# Mutating a minibinder against a Tdi1 domain-containing protein

The target is a T6SS immunity protein Tdi1 domain-containing protein from Actinomycetes.

Target sequence: MFDSLTTAYPLTDRRDVGDVSGLPEPVRGVLAALGGATLAGGFYRFHTVESALDGNRACNELIRGFAGAYHVFAFDWLGRELAVDVRGGQADGNVIMVDPEGAEYLHSDVPLSQWHDVVADQEEDPLVHRFFMEWRAANPTVGDLRFDQAVGYKQPLFLGGADAVENLELSDRDVYFSLCTQIAQQLRGNQ

Starting binder sequence: MKHKVVRAMKDALRAIDDEDERAVIEEYLEMAESSDDDEEIIEIYEEFYDFIKSTGHFPFRINFN

Computed backbone of the complex, before any changes:
Amino acid sequence: MFDSLTTAYPLTDRRDVGDVSGLPEPVRGVLAALGGATLAGGFYRFHTVESALDGNRACNELIRGFAGAYHVFAFDWLGRELAVDVRGGQADGNVIMVDPEGAEYLHSDVPLSQWHDVVADQEEDPLVHRFFMEWRAANPTVGDLRFDQAVGYKQPLFLGGADAVENLELSDRDVYFSLCTQIAQQLRGNQ
Amino acid sequence: MKHKVVRAMKDALRAIDDEDERAVIEEYLEMAESSDDDEEIIEIYEEFYDFIKSTGHFPFRINFN
């Protein structure tokens, strides 16, 4: 189930996942297998139980109606949260991505059971590993991302920031997500 | 709206090696960047998404709702 993923993006760090027994079954299975794992130096990271609870809260602040509908299971190098549709108790809901920079979610037609094979497919490259490698090449003194780090945009794209490595910086993941949420809330209040 | 569409197109360009597919996406990107009309940008995005889907790639889809 995860063999293609860990072949494409090797495990580079691991944290204790905690007690998965309280999680919804689709998320429980994912975190039981690879919860707390960091792949390819921070490209893709699986939540722990504790970080998933925090991630669900953060996503619910950014996206109305997140709670009860979706549940996070992973996050990527840009601090984007990967979540699964759990409405109606579905066993194999589709994956969505909550993008703090865009202040919205993007959906896919990929059920969770197939999602990590899609991530492993370097021709699809849905989380743009090629962009992560471009950033690492431009920032050779920065090591692997810690679990509390993400690469964030210096100037938000919706404010005219370039979507290029020059506009990226290493950030505290929670601070970056919170900042993006505050900006999104201000823009909604201005409309 | 424009920035979401442009980002999606740039992400596709970062993932795709085929030069013919890349050239098509670059045209959509230029069209999206040149427009200030949200309805036009959505139409450009939908054509881009249909093209990407036809090539076998599996991009995330923007929710405009």

All structures and binding effects described here are predicted by computation, not measured.

## Tyrosine in place of Arg7, serine in place of Asp17, glutamate in place of Arg61

This variant is far inferior by the score to the starting design, which remains the baseline. In that design, binder Arg7 and Asp17 form salt bridges with target Asp99 and Arg130, while Arg61 pairs backbones with target His107. The variant cannot be placed reliably; losing both charge pairs may contribute.

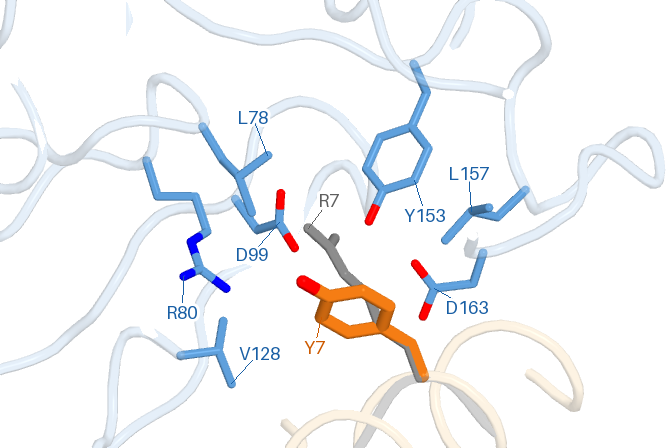
Tyrosine (orange) in place of Arg7 (gray), overlaid on the baseline pose, with target Arg80, Asp99 and Tyr153 (blue). In every panel, a dashed line is a polar contact in that particular model; the text counts only contacts that most of the models share.

## Glutamine in place of Ala15

Predicted binding is essentially unchanged, and the baseline stands. On the binder's first helix, Gln15 adds hydrogen bonds to the backbone of target Glu124 and Asp125. Binder Asp11 meanwhile loses its salt bridge with target Arg80, perhaps offsetting the gain.

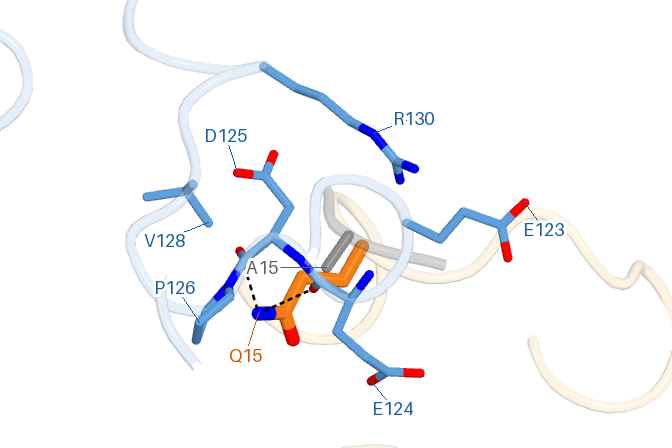
Glutamine in place of Ala15, with target Glu124, Asp125 and Arg130.

## Glutamine in place of Ala15 and Asp17, histidine in place of Phe58

The score is about level, so these mutations are dropped. Gln15 hydrogen-bonds to the backbone of target Pro126, while Gln17 touches target Arg130 without the former salt bridge. In the binder's C-terminal loop, His58 preserves the phenylalanine's contacts with target Val110 and Glu124.

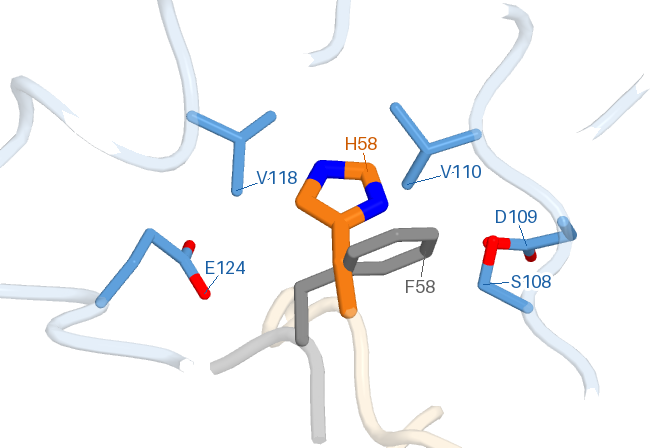
Histidine in place of Phe58, with target Val110 and Glu124.

## Arginine in place of Lys4, lysine in place of Arg7, asparagine in place of Asp11

This variant is predicted to bind much more tightly and becomes the baseline. Arg4 keeps the salt bridge to target Glu104. Whereas Arg7 sits near the positive target Arg80, Lys7 avoids it and pairs with target Glu101 as well as Asp99. Asn11 gives up a salt bridge to Arg80 but removes a negative charge beside target Asp163. Better charge matching along the first helix is a plausible explanation, though no mutation can be credited individually.

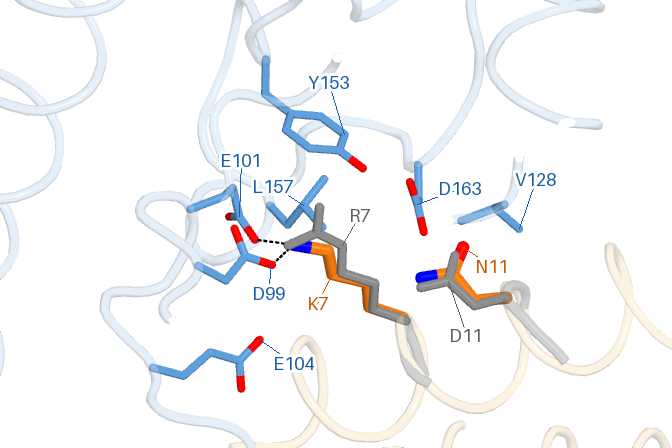
Lysine in place of Arg7 and asparagine in place of Asp11, with target Asp99, Glu101 and Asp163.

## Proline in place of His3

Much weaker binding is predicted, and the mutation is discarded. His3 rests against target Leu157 and Phe158, whereas proline reaches only Phe158. Proline also lacks a backbone amide hydrogen and may distort the start of the helix.

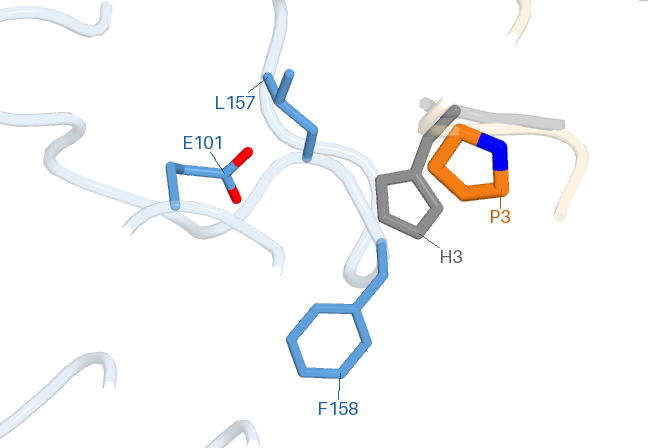
Proline in place of His3, with target Leu157 and Phe158.

## Glutamate in place of Arg14

By the score, this charge reversal is far inferior. Binder Arg14 lies against target Val128 and Phe131 and forms a salt bridge with Asp163. The variant has no trustworthy pose, but glutamate would probably repel that aspartate.

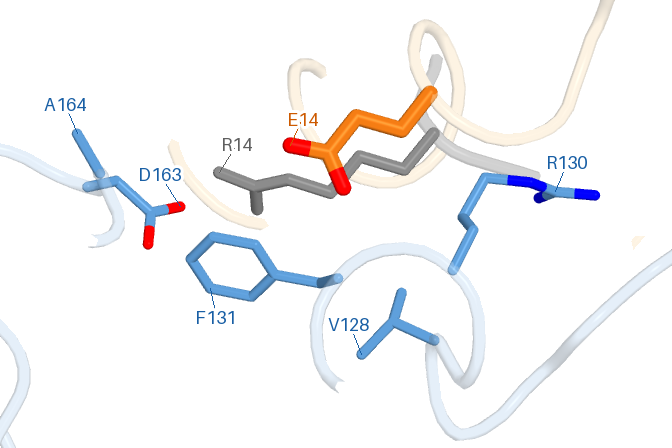
Glutamate in place of Arg14, with target Val128, Phe131 and Asp163.

## Glutamate in place of Arg61

The variant is predicted to bind more weakly, so arginine stays. The backbone hydrogen bond to target His107 survives, although binder Phe58 no longer nestles against target Glu124. These contacts do not clearly explain the decline.

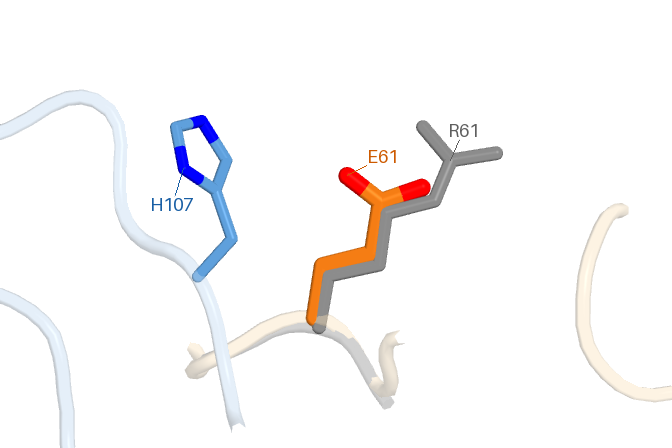
Glutamate in place of Arg61, with target His107.

## Tryptophan in place of His3, glutamate in place of Asn11, leucine in place of Phe60

The baseline is far superior by the score. Trp3 trades target Leu157 for Gly102, Glu11 restores a salt bridge to target Arg80, and Leu60 keeps the phenylalanine's partners. Binder Lys7 loses its salt bridge to target Glu101. The cause is unresolved, but adding a charge pair evidently guarantees no gain.

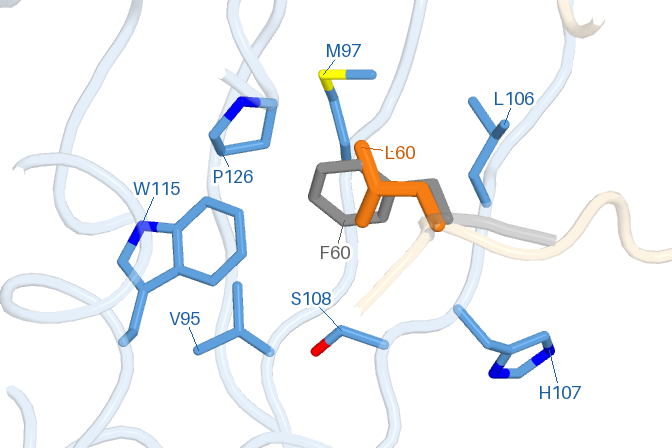
Leucine in place of Phe60, with target Met97, Leu106 and Trp115.

## Histidine in place of Arg14, arginine in place of Lys53, leucine in place of Phe58

Predicted binding weakens, and the baseline holds. His14 hydrogen-bonds to target Asp163 but lacks the salt bridge. On the third helix, Arg53 loses the lysine's pairing with target Asp109, while in the loop Leu58 gives up target Val110 and Val118. Any of these losses could matter.

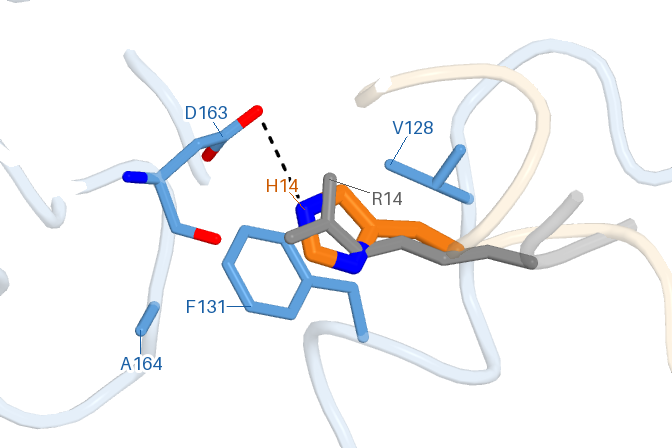
Histidine in place of Arg14, with target Phe131 and Asp163.

## Tryptophan in place of Phe60

This variant is superior by the score and becomes the baseline. Trp60 retains target Met97, Leu106, Ser108 and Trp115, reaches His107 and Pro126, and hydrogen-bonds to the Pro126 backbone. Binder Phe58 also gains contacts, though binder Lys53 loses its salt bridge. The larger indole ring probably fills this mostly hydrophobic site better, while offering a hydrogen-bond donor that phenylalanine lacks.

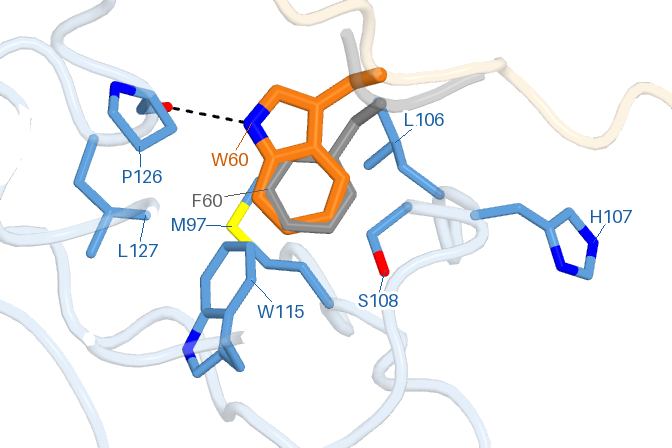
Tryptophan in place of Phe60, with target Met97, Trp115 and Pro126.

## Glycine in place of Ala15

The binder is predicted to bind more weakly, so alanine is kept. The backbone hydrogen bond to target Arg130 disappears, and binder Asn11 loses touch with target Val128. Glycine's flexibility may loosen this end of the helix.

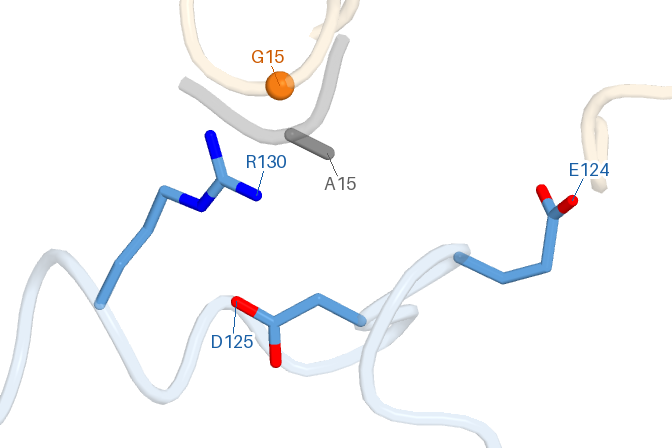
Glycine in place of Ala15, with target Asp125 and Arg130.

## Methionine in place of Lys7, tyrosine in place of Phe58, tryptophan in place of Arg61

This combination is far inferior by the score, and its placement is uncertain. Methionine cannot reproduce the lysine's salt bridges, and a hydroxyl at position 58 may fit poorly near target Val110, Trp115 and Val118. Both explanations are tentative.

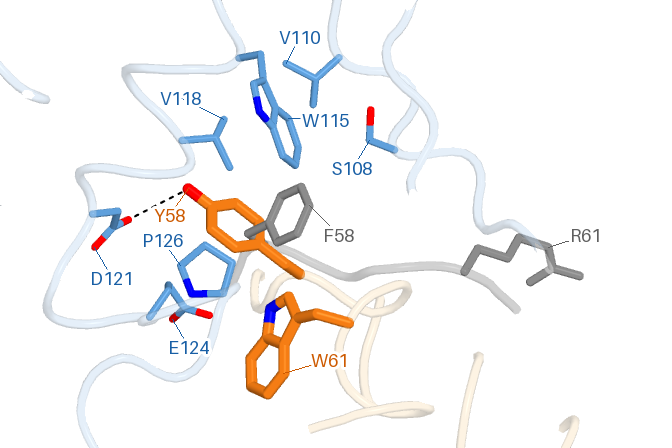
Tyrosine in place of Phe58 and tryptophan in place of Arg61, with target Val110, Trp115 and Val118.

## Leucine in place of Arg4, tyrosine in place of Pro59, alanine in place of Asn63

Predicted affinity falls sharply, and no dependable pose emerges. In the current baseline, Arg4 pairs with target Glu104, Asn63 hydrogen-bonds to target Tyr105, and Pro59 only grazes the target. Removing the two polar side chains may account for the drop.

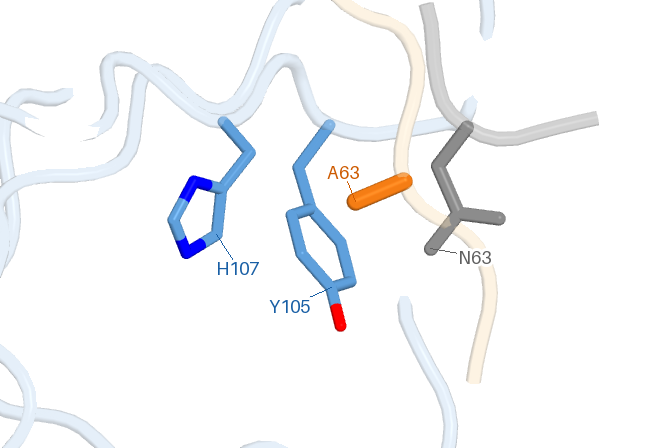
Alanine in place of Asn63, with target Tyr105 and His107.

## Glutamate in place of Tyr49, arginine in place of Gly56, methionine in place of Ile62

The variant is predicted to bind much more weakly and is set aside. All three original residues merely skim the target. Met62 settles against target Leu106, but binder Asn63 loses its backbone pairing with target Tyr105, and binder His57 its hydrogen bond to target Glu124. Peripheral residues may therefore help shape the loop.

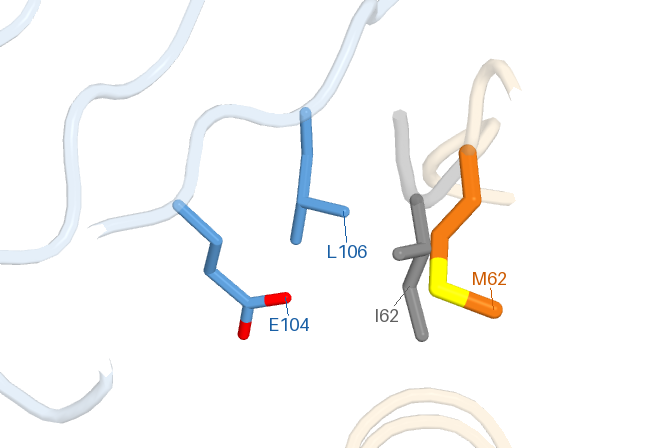
Methionine in place of Ile62, with target Glu104 and Leu106.

## Isoleucine in place of Lys7, alanine in place of Gly56 and Arg61

By the score, the result is far inferior to the baseline. Ile7 touches target Gly102 but forfeits the salt bridges to Asp99 and Glu101, and binder Arg14 now sits near the like-charged target Arg80. Both alanines preserve the earlier contacts, which hints that the helix is responsible without proving it.

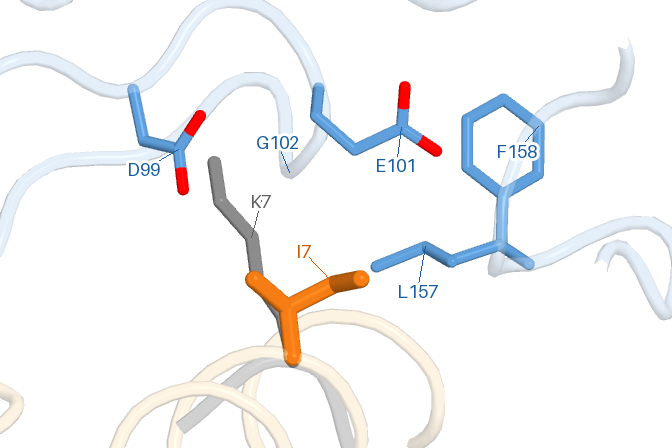
Isoleucine in place of Lys7, with the baseline binder overlaid on the new pose beside target Asp99, Glu101 and Gly102.

## Glutamine in place of Arg4, valine in place of Lys7, glycine in place of Arg14

Weaker binding is predicted, and the mutations are not adopted. Salt bridges to target Glu104, Asp99, Glu101 and Asp163 all vanish. Val7 leans on target Leu157 and Phe158, and binder Lys10 and Asn11 gain hydrogen bonds, which may partly compensate.

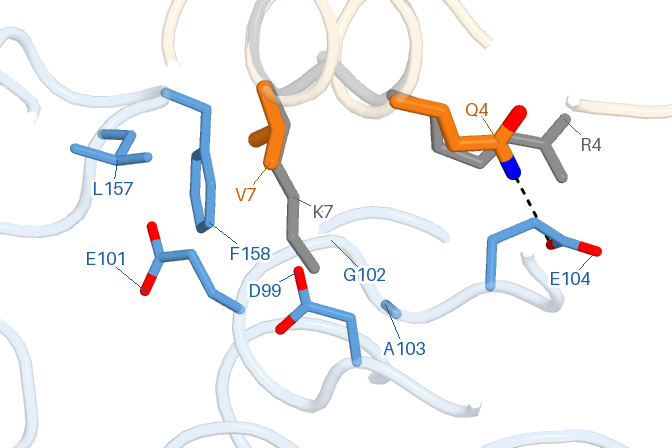
Valine in place of Lys7 and glutamine in place of Arg4, with the baseline binder overlaid on the new pose beside target Glu101, Glu104 and Leu157.

## The resulting design

The best design carries arginine in place of Lys4, lysine in place of Arg7, asparagine in place of Asp11 and tryptophan in place of Phe60. It is far superior to the start by the score, and its interface is modelled with confidence.

Final binder sequence: MKHRVVKAMKNALRAIDDEDERAVIEEYLEMAESSDDDEEIIEIYEEFYDFIKSTGHFPWRINFN

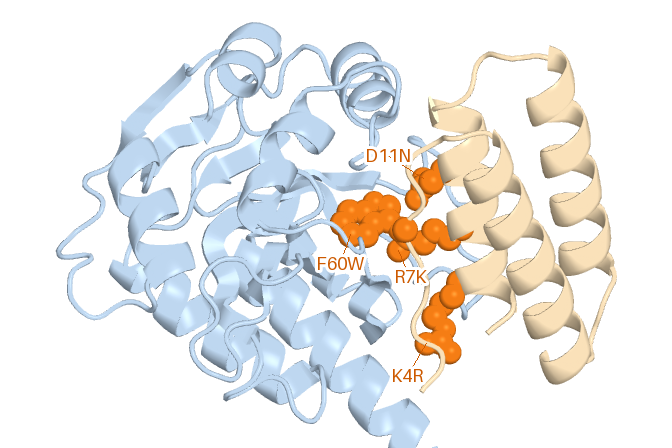
The final complex, with the target pale blue, the binder pale orange and the mutated side chains as orange spheres.

## What this target wants from a binder

Along the binder's first helix, the predictions favor positive side chains facing the target's acidic residues: Arg4 for Glu104, Lys7 for Asp99 and Glu101, and Arg14 for Asp163. Neutral Asn11 accompanies them, although positions 4, 7 and 11 are supported only as a group. His3 covers target Leu157 and Phe158.

In the binder's C-terminal loop, they favor aromatic rings on the hydrophobic surface around target Trp115: Phe58 and especially Trp60, with its hydrogen bond to target Pro126. Binder Arg61 and Asn63 add backbone pairing with target His107 and Tyr105.

The predictions disfavor proline at binder position 3, glycine at 15 and glutamate at 14 or 61. Every combination with an uncharged residue at 7 also fares worse, and even residues at the edge of the interface call for caution.